# A nanobody against an actinomycete carboxymethylenebutenolidase

The target was a carboxymethylenebutenolidase from Actinomycetes: MTAVQGTDVDIRTEDGTADAYLAHPGDGQARPAVLFYMDAFGLRPQLRSMADRLAAAGYTVLVPNVFYRHGRAPVVELPEFIDAAARPGLFARLGPLIGELTPEVSMRDAGAFLRWLAECPVAADGPVAVTGYCMGARLALFTAGTYPARVAAAAGFHGGRLATETPDSPHLVAGHVTAELYFGHADQDPSLPPEQIARLEDALTAAGVRHRCEVYTGAPHGYTQADTAEYHEEAAERHWAALLDLLKRTF

The starting nanobody was: QVQLVESGGGSVQAGGSLRLSCAASGTLDDFYLFGWFRQAPGKEREGVAALRTLVGKPYYADSVKGRFTVSLDNAKNTVYLQMNSLKPEDTALYYCAADPFAGGGALSPGGYDYWGQGTQVTVSA

The site spanned a target helix bearing I197, A198, E201, D202 and T205, a loop, and a strand running from H211 to V215. Nanobody CDR2 faced the helix, with R52 salt-bridged to E201 and D202. CDR1 and CDR3 hydrogen-bonded through their backbones to the strand, while their Y32 and F101 packed against the target.

Numbering is sequential along each chain rather than by an antibody scheme, and residues numbered 180 or above belong to the target. All structures and changes in binding were computed, and none was measured. Each variant was compared with the parent sequence, the best design up to that point.

## 1. V55M/A102G

V55M/A102G was expected to enhance affinity. In CDR2, V55 had packed against the target's A198 and E201, whereas methionine only grazed P194 and A198. In CDR3, glycine kept the backbone hydrogen bond to H211 that alanine had made. R52 lost its bond to the E201 backbone, and F101 its packing on H211. These contacts did not explain the gain. Both edits entered the parent sequence.

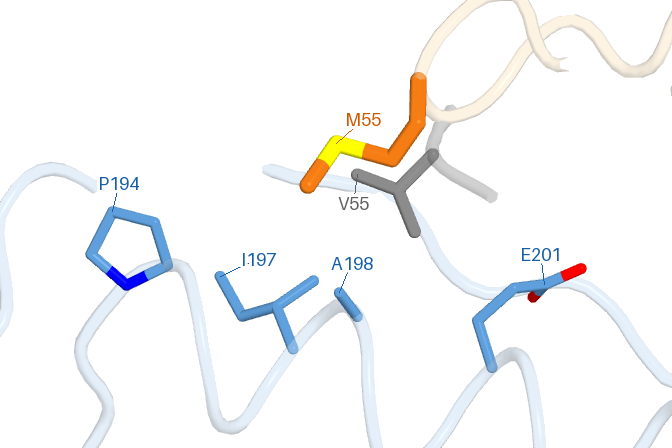
V55M near target P194, I197, A198 and E201, with the old side chain gray, the new one orange and target residues blue. Here and below, any dashes link polar atoms that lie close in one sampled model; the text goes by what most predictions agree on, which may be fewer bonds.

## 2. F101W/G103S

F101W/G103S, in CDR3, was expected to reduce affinity sharply. F101 had rested against the target's E180, R210, R212 and R249, and G103 had skimmed T205 and the stretch from G208 to H211. The variant could not be placed reliably on the target. Either enlargement may have crowded a close fit, and both were discarded.

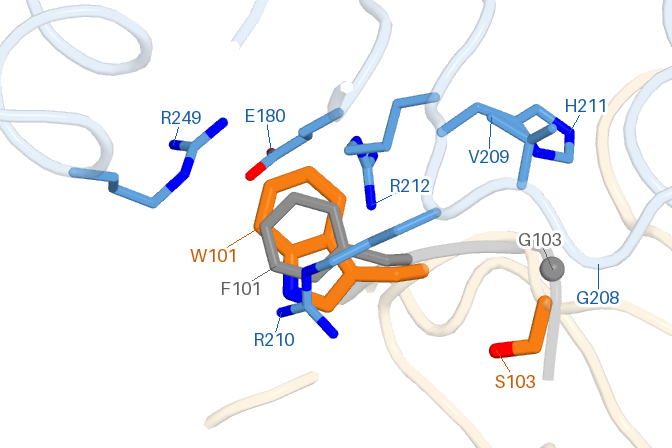
F101W/G103S beside target E180, G208 to R212, and R249.

## 3. R52H/F101D

A large reduction in affinity was also expected for R52H/F101D, which yielded no dependable binding mode. Histidine is shorter than the arginine that had reached the target's E201, D202 and T205. Aspartate at 101 might seem to complement the nearby target arginines, but it gave up the ring that had packed against them, possibly a greater cost. The parent sequence stood.

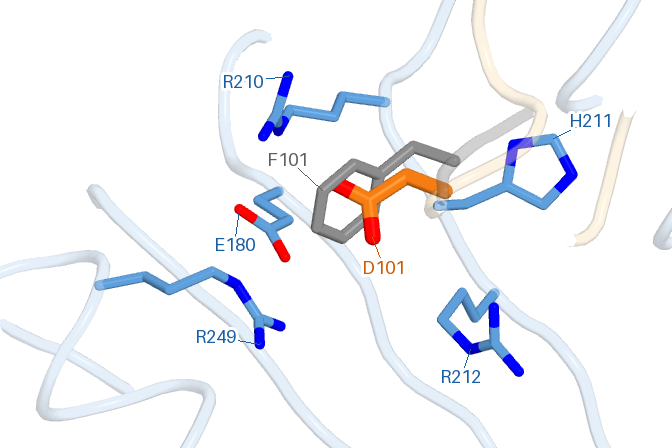
F101D laid onto the parent's pose, with target E180, R210, H211, R212 and R249.

## 4. R52L/M55T/A106V

R52L/M55T/A106V was expected to enhance affinity. Leucine at 52 surrendered the salt bridges to the target's E201 and D202 and the hydrogen bond to T205, keeping only packing against E201. T55 settled on A198, which methionine had merely brushed. In CDR3, V106 gained a light touch on T205, while F101 lost its packing on E180.

The salt bridges were evidently dispensable in this combination, perhaps because exposed ion pairs barely repay the cost of shedding water. No edit could be credited alone, and all three were carried forward.

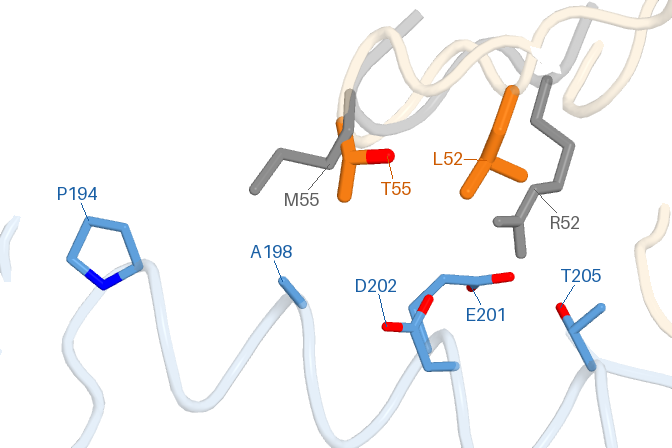
R52L/M55T near target P194, A198, E201, D202 and T205.

## 5. Y32K/L54R

With Y32K/L54R, affinity was expected to fall steeply. Y32 had hydrogen-bonded to the target's E201 and the C213 backbone while packing between helix and strand. L54 had covered I197, E201 and C213. No credible complex emerged, suggesting that flexible cations were poor substitutes on this partly nonpolar patch, despite the acidic E201. Neither was kept.

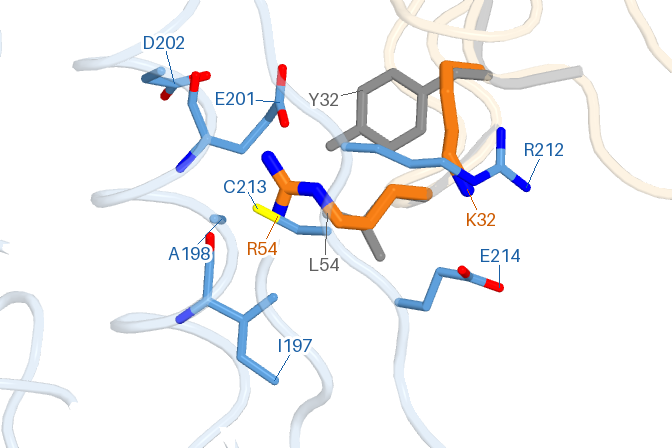
Y32K/L54R laid onto the parent's pose, with target I197, E201, R212 and C213 among the residues drawn.

## 6. K57T/Y59L

The CDR2 pair K57T/Y59L was expected to reduce affinity greatly. K57 had formed a salt bridge with the target's D202, and Y59 had lightly touched D202 and T205. Neither replacement held a lasting contact, the nanobody shifted, and L54 came away from I197. With R52 gone, K57 may have been an important tether to D202, although its role was not isolated. The pair was rejected.

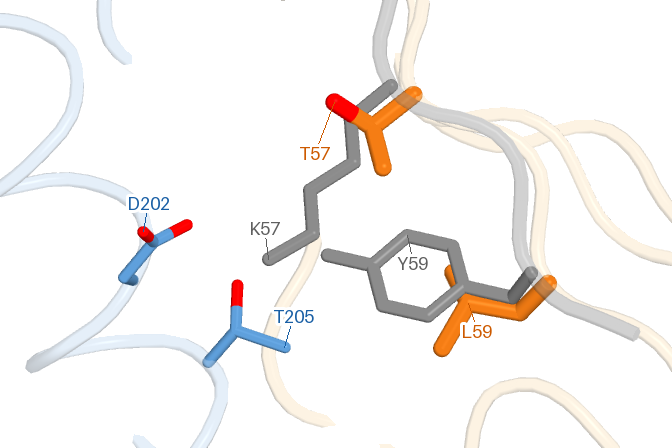
K57T/Y59L with target D202 and T205.

## 7. F101Y/G103D

F101Y/G103D was expected to cause a large drop in affinity, and the variant found no trustworthy position on the target. Tyrosine added only a hydroxyl to the ring lying against R210 and R249, but aspartate put bulk and charge where glycine had run close to G208 through H211. As in variant 2, crowding at 103 was plausible but inseparable from the edit at 101. Both were dropped.

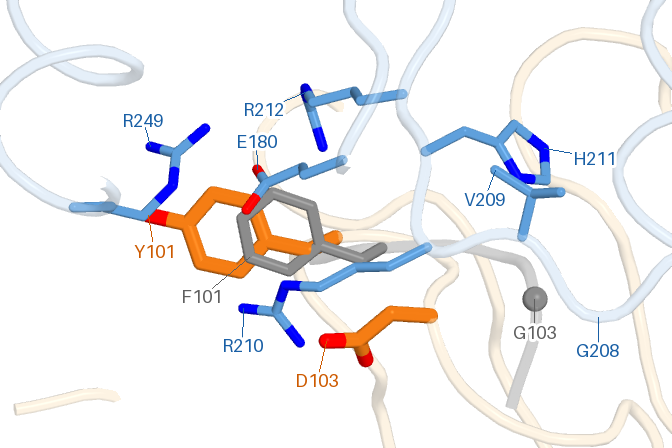
F101Y/G103D laid onto the parent's pose, beside target E180, G208 to R212, and R249.

## 8. P58T/G110E

Enhanced affinity was expected for P58T/G110E. Neither position 58 in CDR2 nor position 110 in CDR3 made a persistent target contact before or after. Replacing proline and glycine alters backbone preferences, so any benefit may have come through loop shape. Both edits joined the parent sequence.

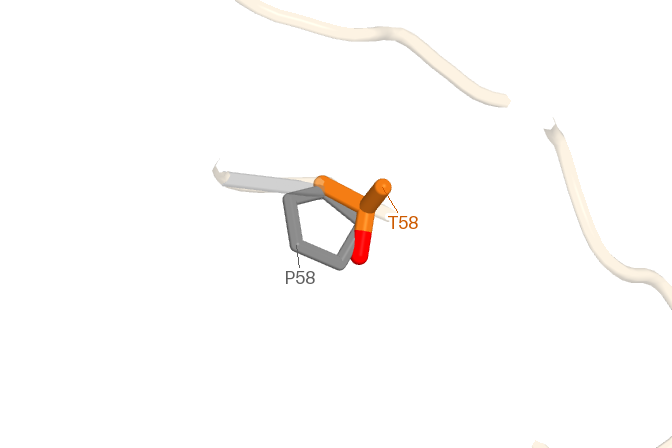
P58T, with no target residue close enough to be drawn.

## 9. D29S/F34V

D29S/F34V, in CDR1, was expected to reduce affinity severely and left the binding mode unresolved. D29 had bonded to the target's R212 through its backbone, which serine could in principle also do, and F34 had made no stable target contact. Lost charge near R212 or poorer internal support of the loop might have been responsible. The parent sequence was retained.

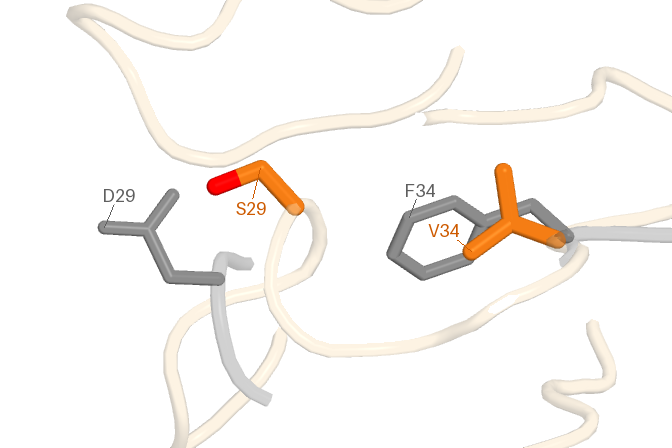
D29S/F34V laid onto the parent's pose, with no target residue near enough to show.

## 10. F34V/P100E/S108G

F34V/P100E/S108G was expected to reduce affinity. E100 preserved proline's backbone hydrogen bond to the target's R212, and positions 34 and 108 stayed out of steady contact, but L54 lost its packing on E201. Removing a proline and adding a glycine may have loosened CDR3. A complex still formed in the model, so F34V did not invariably disrupt it. None of the edits was adopted.

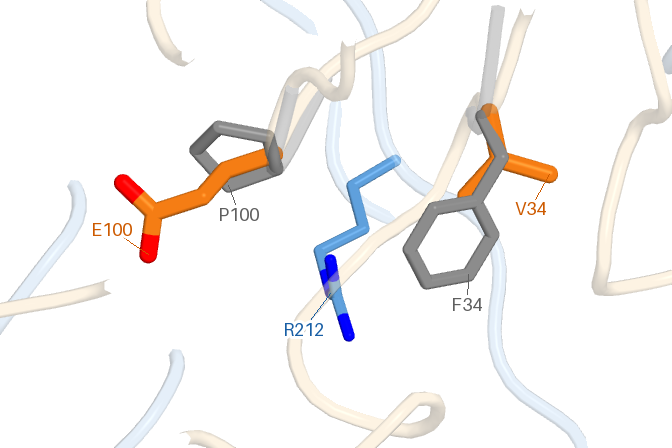
P100E/F34V with target R212.

## 11. L33A/G105P

For L33A/G105P, the expected reduction in affinity was large, and no convincing complex was obtained. Neither L33 in CDR1 nor G105 in CDR3 had consistently touched the target. The cause was therefore probably indirect, such as lost packing beside Y32 or a proline constraining the glycine-rich loop. Both edits were set aside.

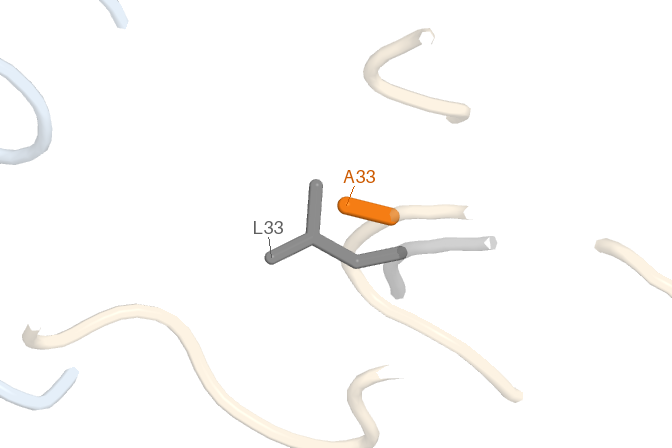
L33A, with no target residue within drawing range.

## 12. D30Y/G102L

D30Y/G102L was expected to reduce affinity substantially. Y30 kept the backbone bond to the target's R212, and L102 kept the one to H211 while adding packing against T205 and H211. The added contact thus did not signal a better fit. Leucine may have strained the loop, or the charge of D30 may have been missed near R212. The parent sequence was unchanged.

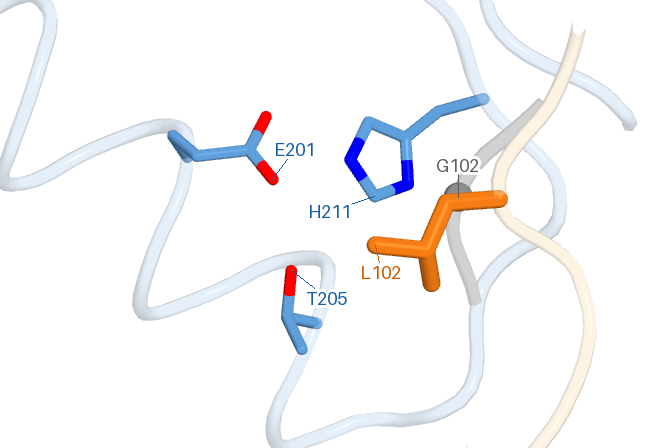
G102L beside target E201, T205 and H211.

## 13. Y32W/L52Y

Affinity was expected to decline sharply with Y32W/L52Y, for which no reliable arrangement was found. Both original residues had packed on the target's E201, and both replacements were larger, inviting crowding. Tryptophan also lacked the hydroxyl available to Y32 for hydrogen bonding. Neither edit was retained.

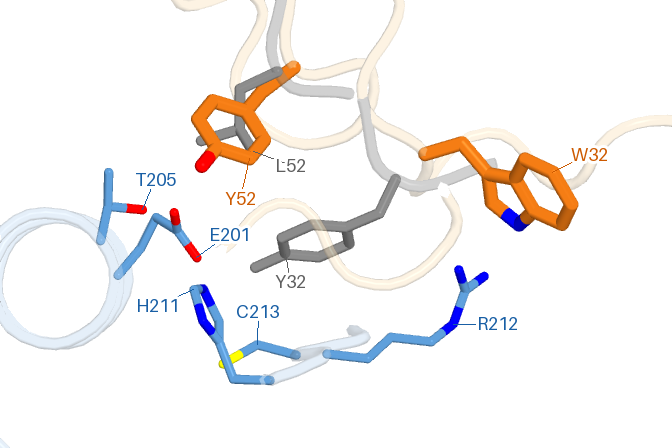
Y32W/L52Y laid onto the parent's pose, with target E201, T205, H211, R212 and C213.

## 14. Y32I/G102L

Y32I/G102L was likewise expected to reduce affinity greatly, and its placement on the target was uncertain. Isoleucine offered neither the ring nor the hydroxyl with which Y32 had engaged E201 and the strand. G102L again put bulk beside H211, so the loss could not be assigned to position 32 alone. Both were discarded.

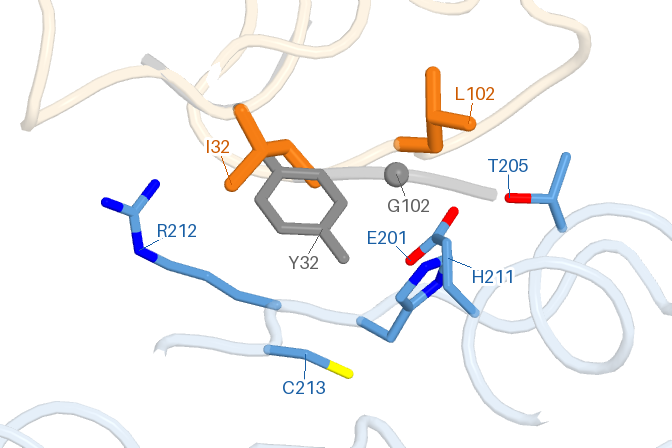
Y32I/G102L laid onto the parent's pose, near target E201, T205, H211, R212 and C213.

## 15. L52R/P100E

L52R/P100E was expected to bring a large reduction in affinity. Arginine regained its salt bridge to the target's E201 and its hydrogen bond to T205, and E100 kept the backbone bond to R212. As in variant 4, the design with leucine fared better despite offering less polar contact, although P100E may have contributed here. The parent sequence stayed in place.

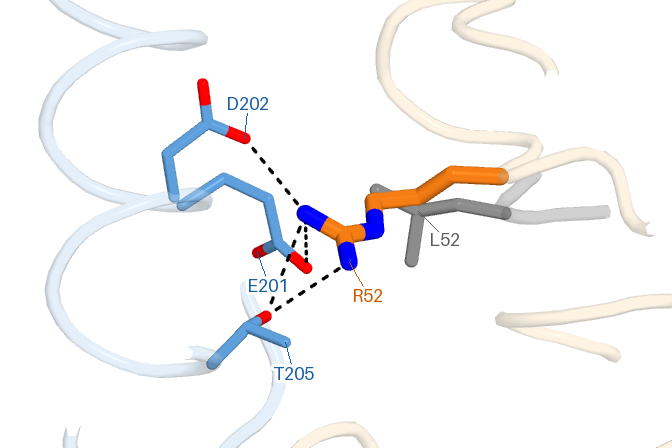
L52R with target E201, D202 and T205.

## What the target favored

The best design was variant 8: QVQLVESGGGSVQAGGSLRLSCAASGTLDDFYLFGWFRQAPGKEREGVAALLTLTGKTYYADSVKGRFTVSLDNAKNTVYLQMNSLKPEDTALYYCAADPFGGGGVLSPEGYDYWGQGTQVTVSA

It carried R52L/V55T/P58T/A102G/A106V/G110E. Its interface was predicted with confidence, and its expected affinity was far above that of the starting nanobody.

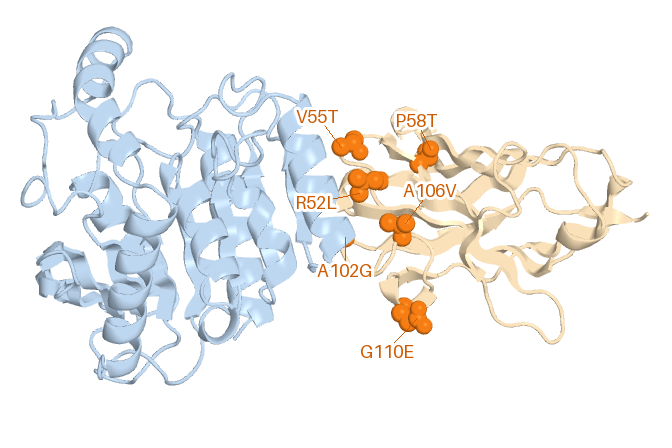
The final complex, with the target pale blue, the nanobody pale orange and side chains that differ from the start as orange spheres.

Because edits came in groups, individual preferences remained inferences. Along the target strand, the predictions favored backbone hydrogen bonds from nanobody D29, D30 and P100 to R212, and from G102 to H211. They favored tyrosine at 32 to link E201 with C213, and phenylalanine at 101 against R210, H211, R212 and R249. On the helix, they favored leucines at 52 and 54 over E201 and I197, a compact threonine at 55 on A198, and lysine at 57 paired with D202.

The predictions argued against replacing either aromatic anchor, adding bulk at 102 or 103, removing P100, or disturbing possible loop supports such as L33, F34 and G105. Close packing and intact loops appeared to serve this site better than charges added simply to oppose the target's.